The target is the universal stress protein NhaX from Dialister micraerophilus.

Target sequence: MIMEGGIQMLNYKNILVPYDGSDHARKALEHAIDLAQCSKECKMYIATIFSKAKALKHSEEKSVEELRQIAKDELEKAAAKVPETVKKETIFLEGEPRPELLMLAEEHNCDLIVMGSRGLGPIEGILMGSVSSYLVSHSKAQVYIIK

Starting minibinder: GERPILSQVLAWPAGAEPEEDAEPRRVFIASPEPLSEEELREIVRQLGLEPSQVKQPPEALPPEELAELIQRLSRVRTGEEARALGLRPVLRIQ

Predicted starting complex, target first:
């Protein structure tokens, strides 16, 4: 632990923030920024995994290319919210979120993953999305879930 | 929400006792309102962990106090330490 100005500092070095533009992902980004600001030497990785399979299922009104560009724009907006005092990198990949996010956490030696839960309200509607469950089960990182 | 209520779930590898020697896996759950014991059990179940009772702080915390709480919780290695903080350990990853 490193003390700075009498405030106890966190020691997270690399934080992964899966980002899909949802309200839960936006809240997760806000929490991750706070945690990074409380860590002495921390870099954030904001990652969007674009799934062509999901885009094809929901492309009734928009092309896959339009949906890809929307996802890229959302990622840029997310990065713009990060204060200049916090080191960050954006990552845009195409593929299946679960293995790609796990690979990113391993490649960047992430010690924390901050992500949304996809909660549905009351107890029977409280569901952990398949991505969060997968990362809790497979990643060495600590996982911080926003419900 | 910038002042979440934080719950912590500790999970030990199968066959390890939380009070003896294994490093637990830590999952933090931030919510706008306190999780009921039933809600927490269901979340733990959906994460593939064994259910247990986990006591959470009753109040939302500012960022500096949240960091301090996370730091204190990250030092918990035994059930005795967890109980001293008003927590109960979650045992075993399945």
């Amino acid at each position: 632990m490193i003390m700075e100005g009498g405030i106890q500092m966190l020691n997270y070095k690399n934080i992964l923030v899966p980002y899909d533009g949802s309200d839960h992902a936006r809240k997760a980004l806000e929490h991750a920024i706070d945690l990074a600001q409380c860590s002495k030497e921390c870099k954030m990785y904001i990652a969007t995994i674009f799934s062509k399979a999901k885009a094809l299922k929901h492309s009734e009104e928009k092309s896959v290319e339009e949906l890809r560009q929307i996802a890229k724009d959302e990622l840029e907006k997310a990065a713009a919210k990060v204060p200049e005092t916090v080191k960050k990198e954006t990552i845009f990949l195409e593929g299946e979120p679960r293995p790609e996010l796990l690979m990113l956490a391993e490649e960047h030696n992430c010690d924390l993953i901050v992500m949304g839960s996809r909660g549905l309200g009351p107890i029977e509607g409280i569901l952990m999305g398949s991505v969060s469950s997968y990362l809790v089960s497979h990643s060495k990182a600590q996982v911080y879930i926003i419900k | 929400g910038e002042r979440p209520i934080l719950s912590q779930v500790l999970a030990w590898p199968a066959g390890a006792e939380p009070e003896e020697d294994a490093e637990p896996r830590r999952v933090f759950i931030a919510s706008p309102e306190p999780l009921s014991e039933e809600e927490l059990r269901e979340i733990v179940r959906q994460l593939g962990l064994e259910p247990s009772q986990v006591k959470q702080p009753p109040e939302a915390l500012p960022p500096e106090e949240l960091a301090e709480l996370i730091q204190r919780l990250s030092r918990v290695r035994t059930g005795e330490e967890a109980r001293a903080l008003g927590l109960r350990p979650v045992l075993r990853i399945q």

All structures and binding effects here are model predictions, and experiments might show something different.

## Mutant 1: F28M+E39V+E42R

The binder's F28, on strand 2, pairs its backbone with the target's V143 and I145 and rests against Y144. E39 and E42, in helix 1, have no steady contacts. With these changes, the target is predicted to find the binder a far looser partner. No reliable pose emerges to show why, so the starting design remains the baseline.

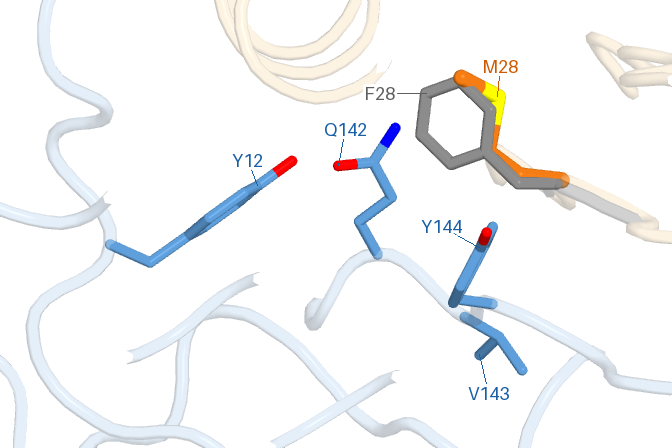
F28M near target Y12 and Q142 to Y144, with the old side chain gray, the new one orange and target residues blue. In every panel, a dashed line is a polar contact in that particular model; the description keeps to bonds found in a majority of the models.

## Mutant 2: R25Y+V27N+A30N

All three sit on strand 2. R25 hydrogen-bonds to the target backbone at V136 and S137, V27 touches V136 and I145, and A30 lies against Y144 while pairing with I145 and K147. This set greatly impairs predicted binding, leaving no trustworthy pose. Polar asparagines may be a poor match for these greasy neighbors.

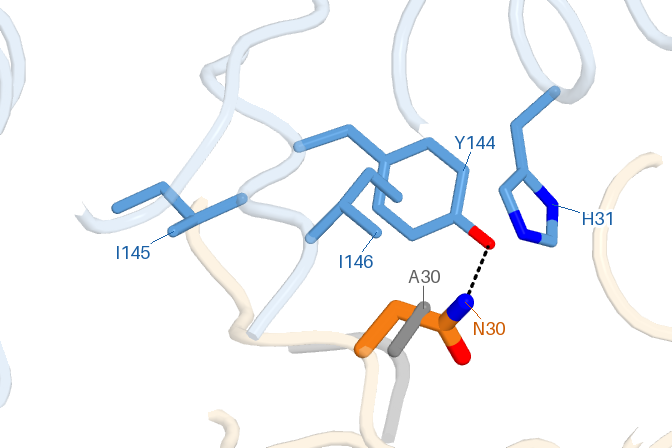
A30N beside target H31, Y144, I145 and I146.

## Mutant 3: F28M+A30I+Q53E

F28 and A30 both lean on the target's Y144, while Q53, on strand 3, has no lasting contact. Think of this trio as a major downgrade to predicted binding. The pose is uncertain, but reshaping both side chains against Y144 could unsettle the strand pairing.

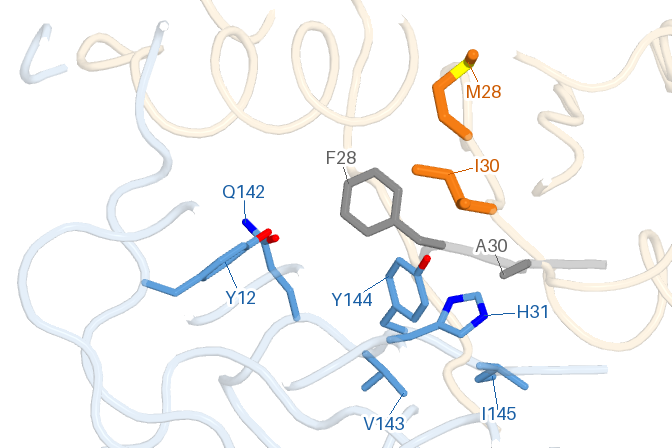
A30I and F28M, laid onto the baseline's pose, near target Y12, H31 and Q142 to I145.

## Mutant 4: F28M+I43W+R75K

Alongside F28, this changes helix 1's I43, which meets the target's M128 and K147, and R75, a loop residue without steady contacts. The expected effect on affinity is severely detrimental, with no dependable pose. F28M is a recurring suspect, though tryptophan's bulk could also matter.

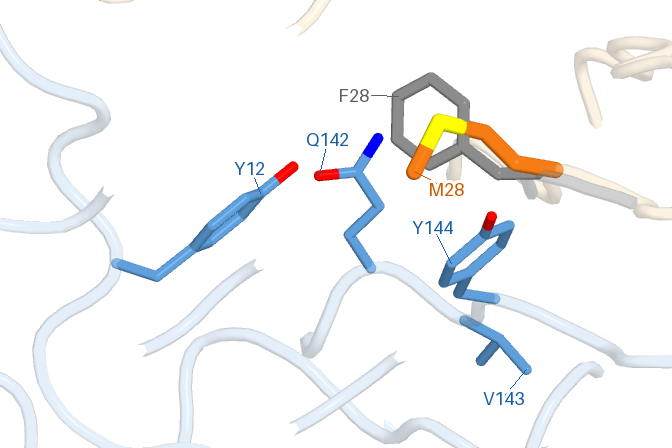
F28M beside target Y12, Q142, V143 and Y144.

## Mutant 5: G15D+A30I+S74A

Loop residue G15 makes no regular contact, A30 sits against the target's Y144, and helix 2's S74 grazes Q142. The combination is a large predicted loss for binding. Placement is again uncertain, but branched isoleucine may not fit where alanine did.

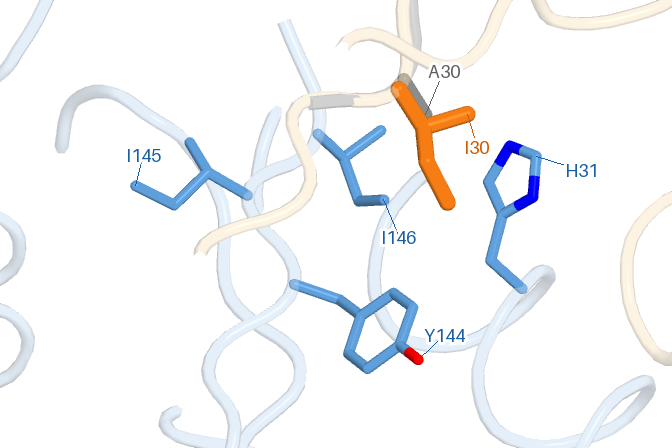
A30I near target H31 and Y144 to I146.

## Mutant 6: P4R+Q46E+E64R

Loop residue P4 touches the target's H31. Q46, in helix 1, lies against L127 and M128 and hydrogen-bonds with M128 and S133. E64, in helix 2, brushes I7. With these changes, the target should find the binder a tighter partner, as modelled, and this becomes the baseline.

The pose shifts. R4 reaches the target's I146 and hydrogen-bonds to K147's backbone, despite the like charge of nearby K27. E46 bonds to S133, and R64 meets D34 and C38. The binder's E2 and E39 gain salt bridges to K27 and K147. Putting a positive charge beside acidic D34 plausibly helps, though no change is isolated.

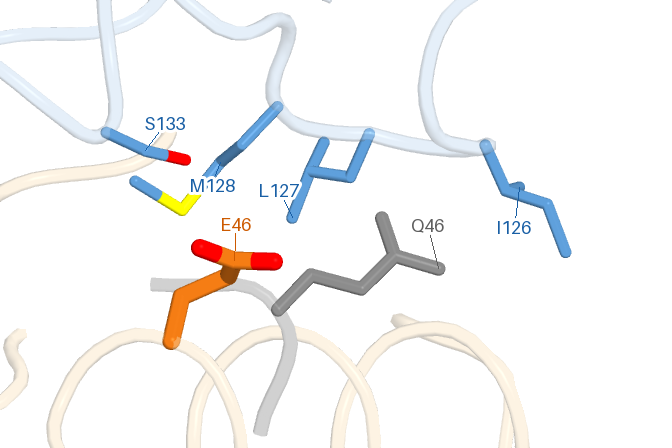
Q46E among target I126, L127, M128 and S133.

## Mutant 7: E42A+I70A+Q71L

In this baseline, E42 hydrogen-bonds to the target backbone from I126 to M128. On helix 2, I70 nestles against the target's Y12, L35 and Y144, while Q71 touches M9 and C38 and bonds to L10 and S39. These changes impair predicted binding and are dropped.

A42 loses its hold, A70 only skims Y144, and L71 rests on L10. The alanines probably give up too much bonding and hydrophobic contact.

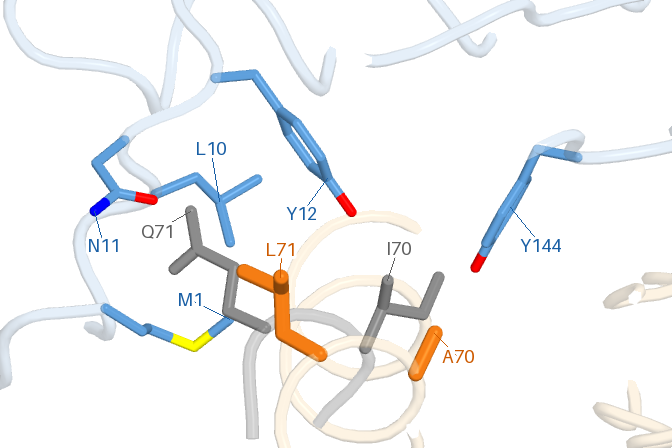
Q71L and I70A, with the old binder laid onto the new pose, near target M1, L10, N11, Y12 and Y144.

## Mutant 8: Q53E+I70V+Q71L

The same helix 2 pair, I70 by the target's Y12 and Q71 by C38, changes along with the noncontacting Q53. Think of this as a major upgrade to predicted binding. It is the new baseline.

V70 keeps the target's Y12, L35 and Y144, and L71 settles against N11, Y12 and C38. E53 still makes no steady contact. The binder's R4 and R25 add hydrogen bonds to H31 and S139. Mutant 7 also carried Q71L, so leucine is no guarantee. It may need a compact hydrophobic neighbor that still fills the patch.

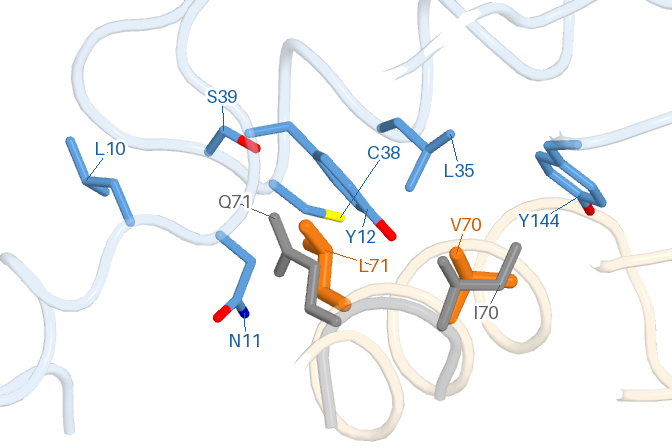
Q71L and I70V beside target L10, N11, Y12, L35, C38, S39 and Y144.

## Mutant 9: A30V+V70I+S74A

A30 and V70 both touch the target's Y144. S74 now rests on Y12, and its backbone bonds to Q142. The computed effect on affinity is strongly detrimental.

V30 has no steady contact, so its strand pairing is gone. I70 retains only Y144, A74 barely reaches the target, and R4 loses H31 and I146. Branching at position 30 may pry the strand away.

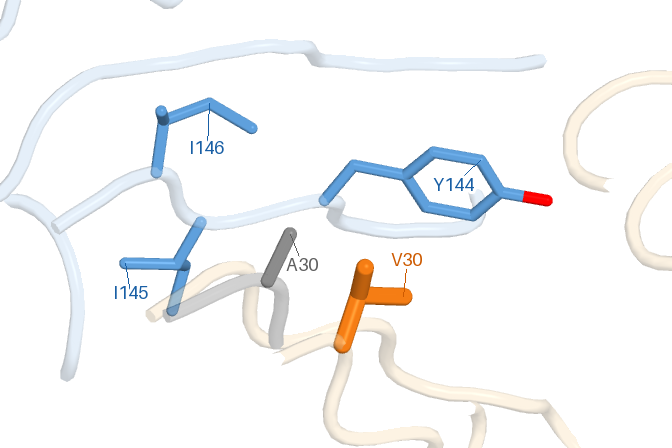
A30V next to target Y144, I145 and I146.

## Mutant 10: R4Y+R75G+R92E

R4 bonds to the target's H31 and K147 and touches I146. R75 skims M9 and N11, and strand 4's R92 has no steady contact. This set is a predicted loss for binding.

Y4 merely leans on H31, G75 grazes L10, and E92 stays uninvolved. Arginine's reach and hydrogen bonds seem to outweigh any repulsion from the target's K27.

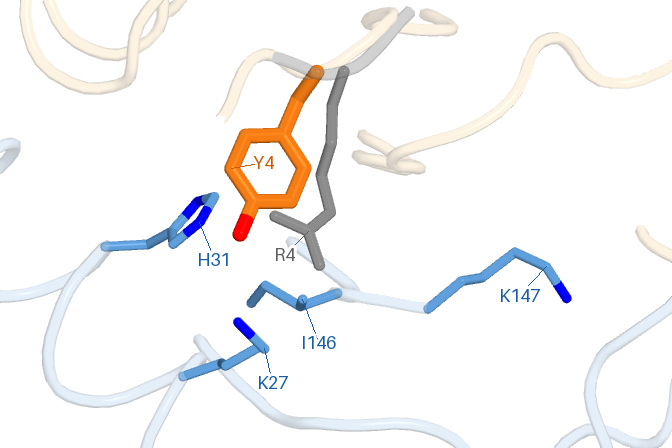
R4Y among target K27, H31, I146 and K147.

## Mutant 11: F28Y+I29W+L47F

F28 lies on the target's Y144 and I29 on K147, while helix 1's L47 fits among M128, S133, V136 and I145. With these changes, the target is expected to find the binder a much looser partner.

Y28 keeps the pairing and adds a hydrogen bond to Q142. W29 reaches L127, M128 and I145, but F47 holds only V136, and R25 loses backbone bonds. The larger rings may compete for the same hydrophobic surface.

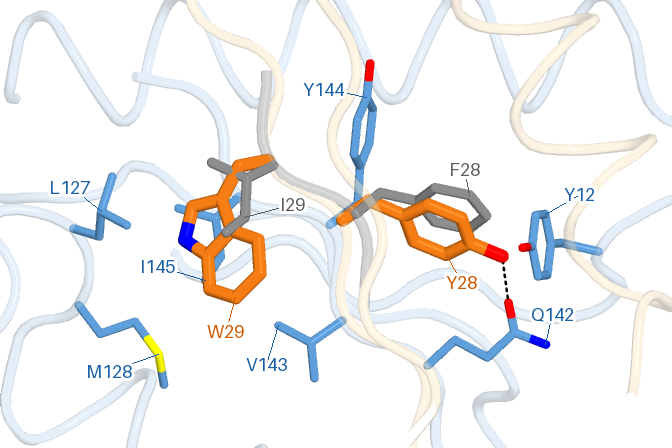
F28Y and I29W near target Y12, L127, M128 and Q142 to I145.

## Mutant 12: A22R+V70I+S74A

Loop residue A22 has no stable contact, while V70 and S74 share the target's Y12. These changes weaken modelled binding.

R22 finds no partner, I70 keeps valine's neighbors, and A74 stays on Y12 but loses the backbone bond to Q142. That suggests a modest preference for the existing helix face. Mutant 9 shared both helix changes and fell further, pointing to A30V as an extra burden.

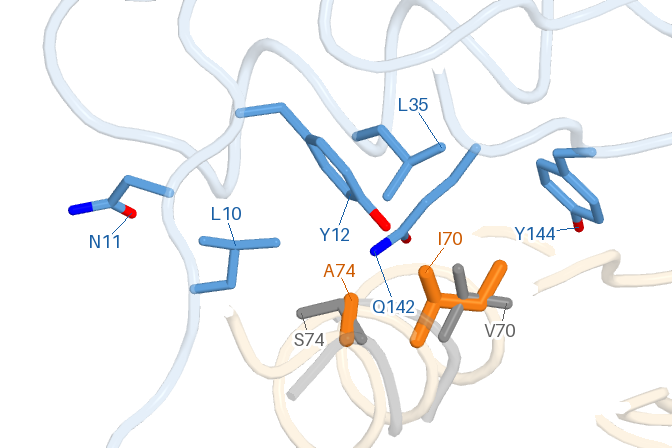
V70I and S74A near target L10, N11, Y12, L35, Q142 and Y144.

## Mutant 13: E42D+A67P+R75D

E42 touches the target's L127, helix 2's A67 sits against its D34 and L35, and R75 brushes M9 and N11. Think of these changes as a steep downgrade to predicted binding.

The pose moves, neither aspartate holds a contact, and P67 meets C38 instead. Proline cannot donate a helical backbone hydrogen bond, so it may distort helix 2.

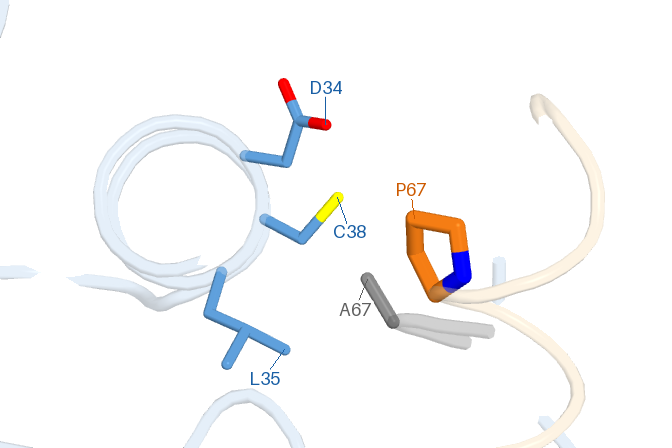
A67P beside target D34, L35 and C38.

## Mutant 14: A30G+P32S+A67R

A30 pairs with the target's strand, loop residue P32 touches K147, and A67 lies against target D34 and L35. The predicted effect on affinity is heavily detrimental, and no credible pose remains. Glycine and serine might loosen the strand's end, while arginine could crowd the helix contact.

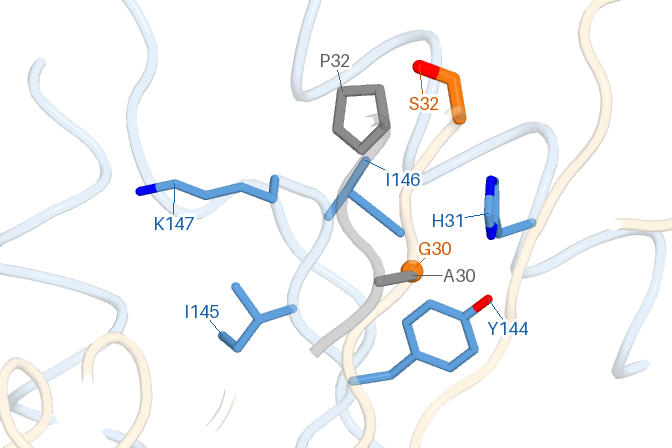
A30G and P32S near target H31 and Y144 to K147.

## Mutant 15: F28L+L47A+R64Q

F28 rests on the target's Y144, L47 fills the patch around M128 and I145, and R64 forms a salt bridge with D34. The trio is a loss for computed binding.

L28 preserves the strand contacts. A47 touches V136 and S137 but no longer M128 or I145, and Q64 disengages. The lost hydrophobic contact and charge pair are the likely costs.

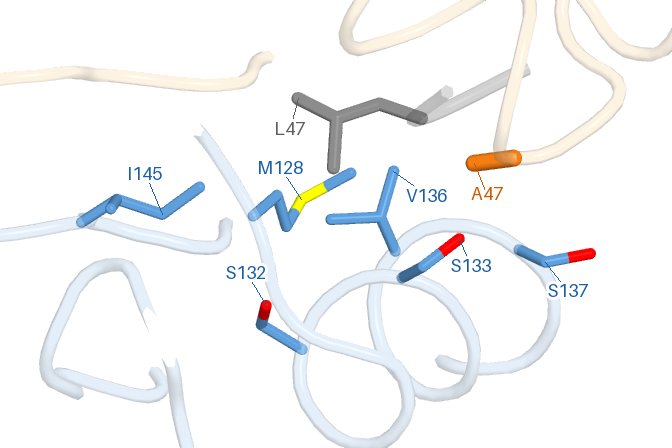
L47A among target M128, S132, S133, V136, S137 and I145.

## What NhaX wants from a binder

The best design is mutant 8, carrying P4R+Q46E+Q53E+E64R+I70V+Q71L. It has a confidently modelled interface and is predicted to bind far better than the start.

Final sequence: GERRILSQVLAWPAGAEPEEDAEPRRVFIASPEPLSEEELREIVRELGLEPSEVKQPPEALPPRELAELVLRLSRVRTGEEARALGLRPVLRIQ

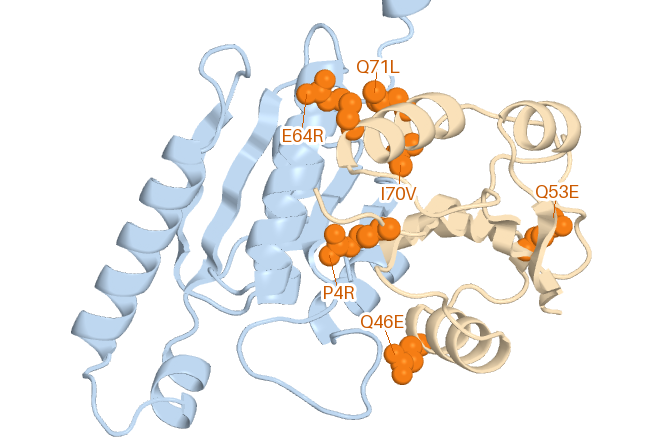
The final complex, with the target pale blue, the binder pale orange and side chains that differ from the start as orange spheres.

The predictions favor a binder strand, residues 25 to 30, paired with the target's V143 to K147, with F28 and a small A30 against Y144. On helix 1, they favor medium-sized hydrophobics, I43 and L47, against the target's M128, with glutamates at 42 and 46 beside L127.

On helix 2, the preferred face has a positive R64 by the target's D34, a small A67, hydrophobic V70 and L71 around the target's Y12, and S74 near Q142. A long, hydrogen-bonding R4 adds a hold on H31 and K147.

Because changes came in groups, individual preferences are inferences. The predictions argue against replacing A30 or F28, crowding the hydrophobic patch with large rings, trimming 47 or 70 to alanine, and putting proline or a bulky residue at 67.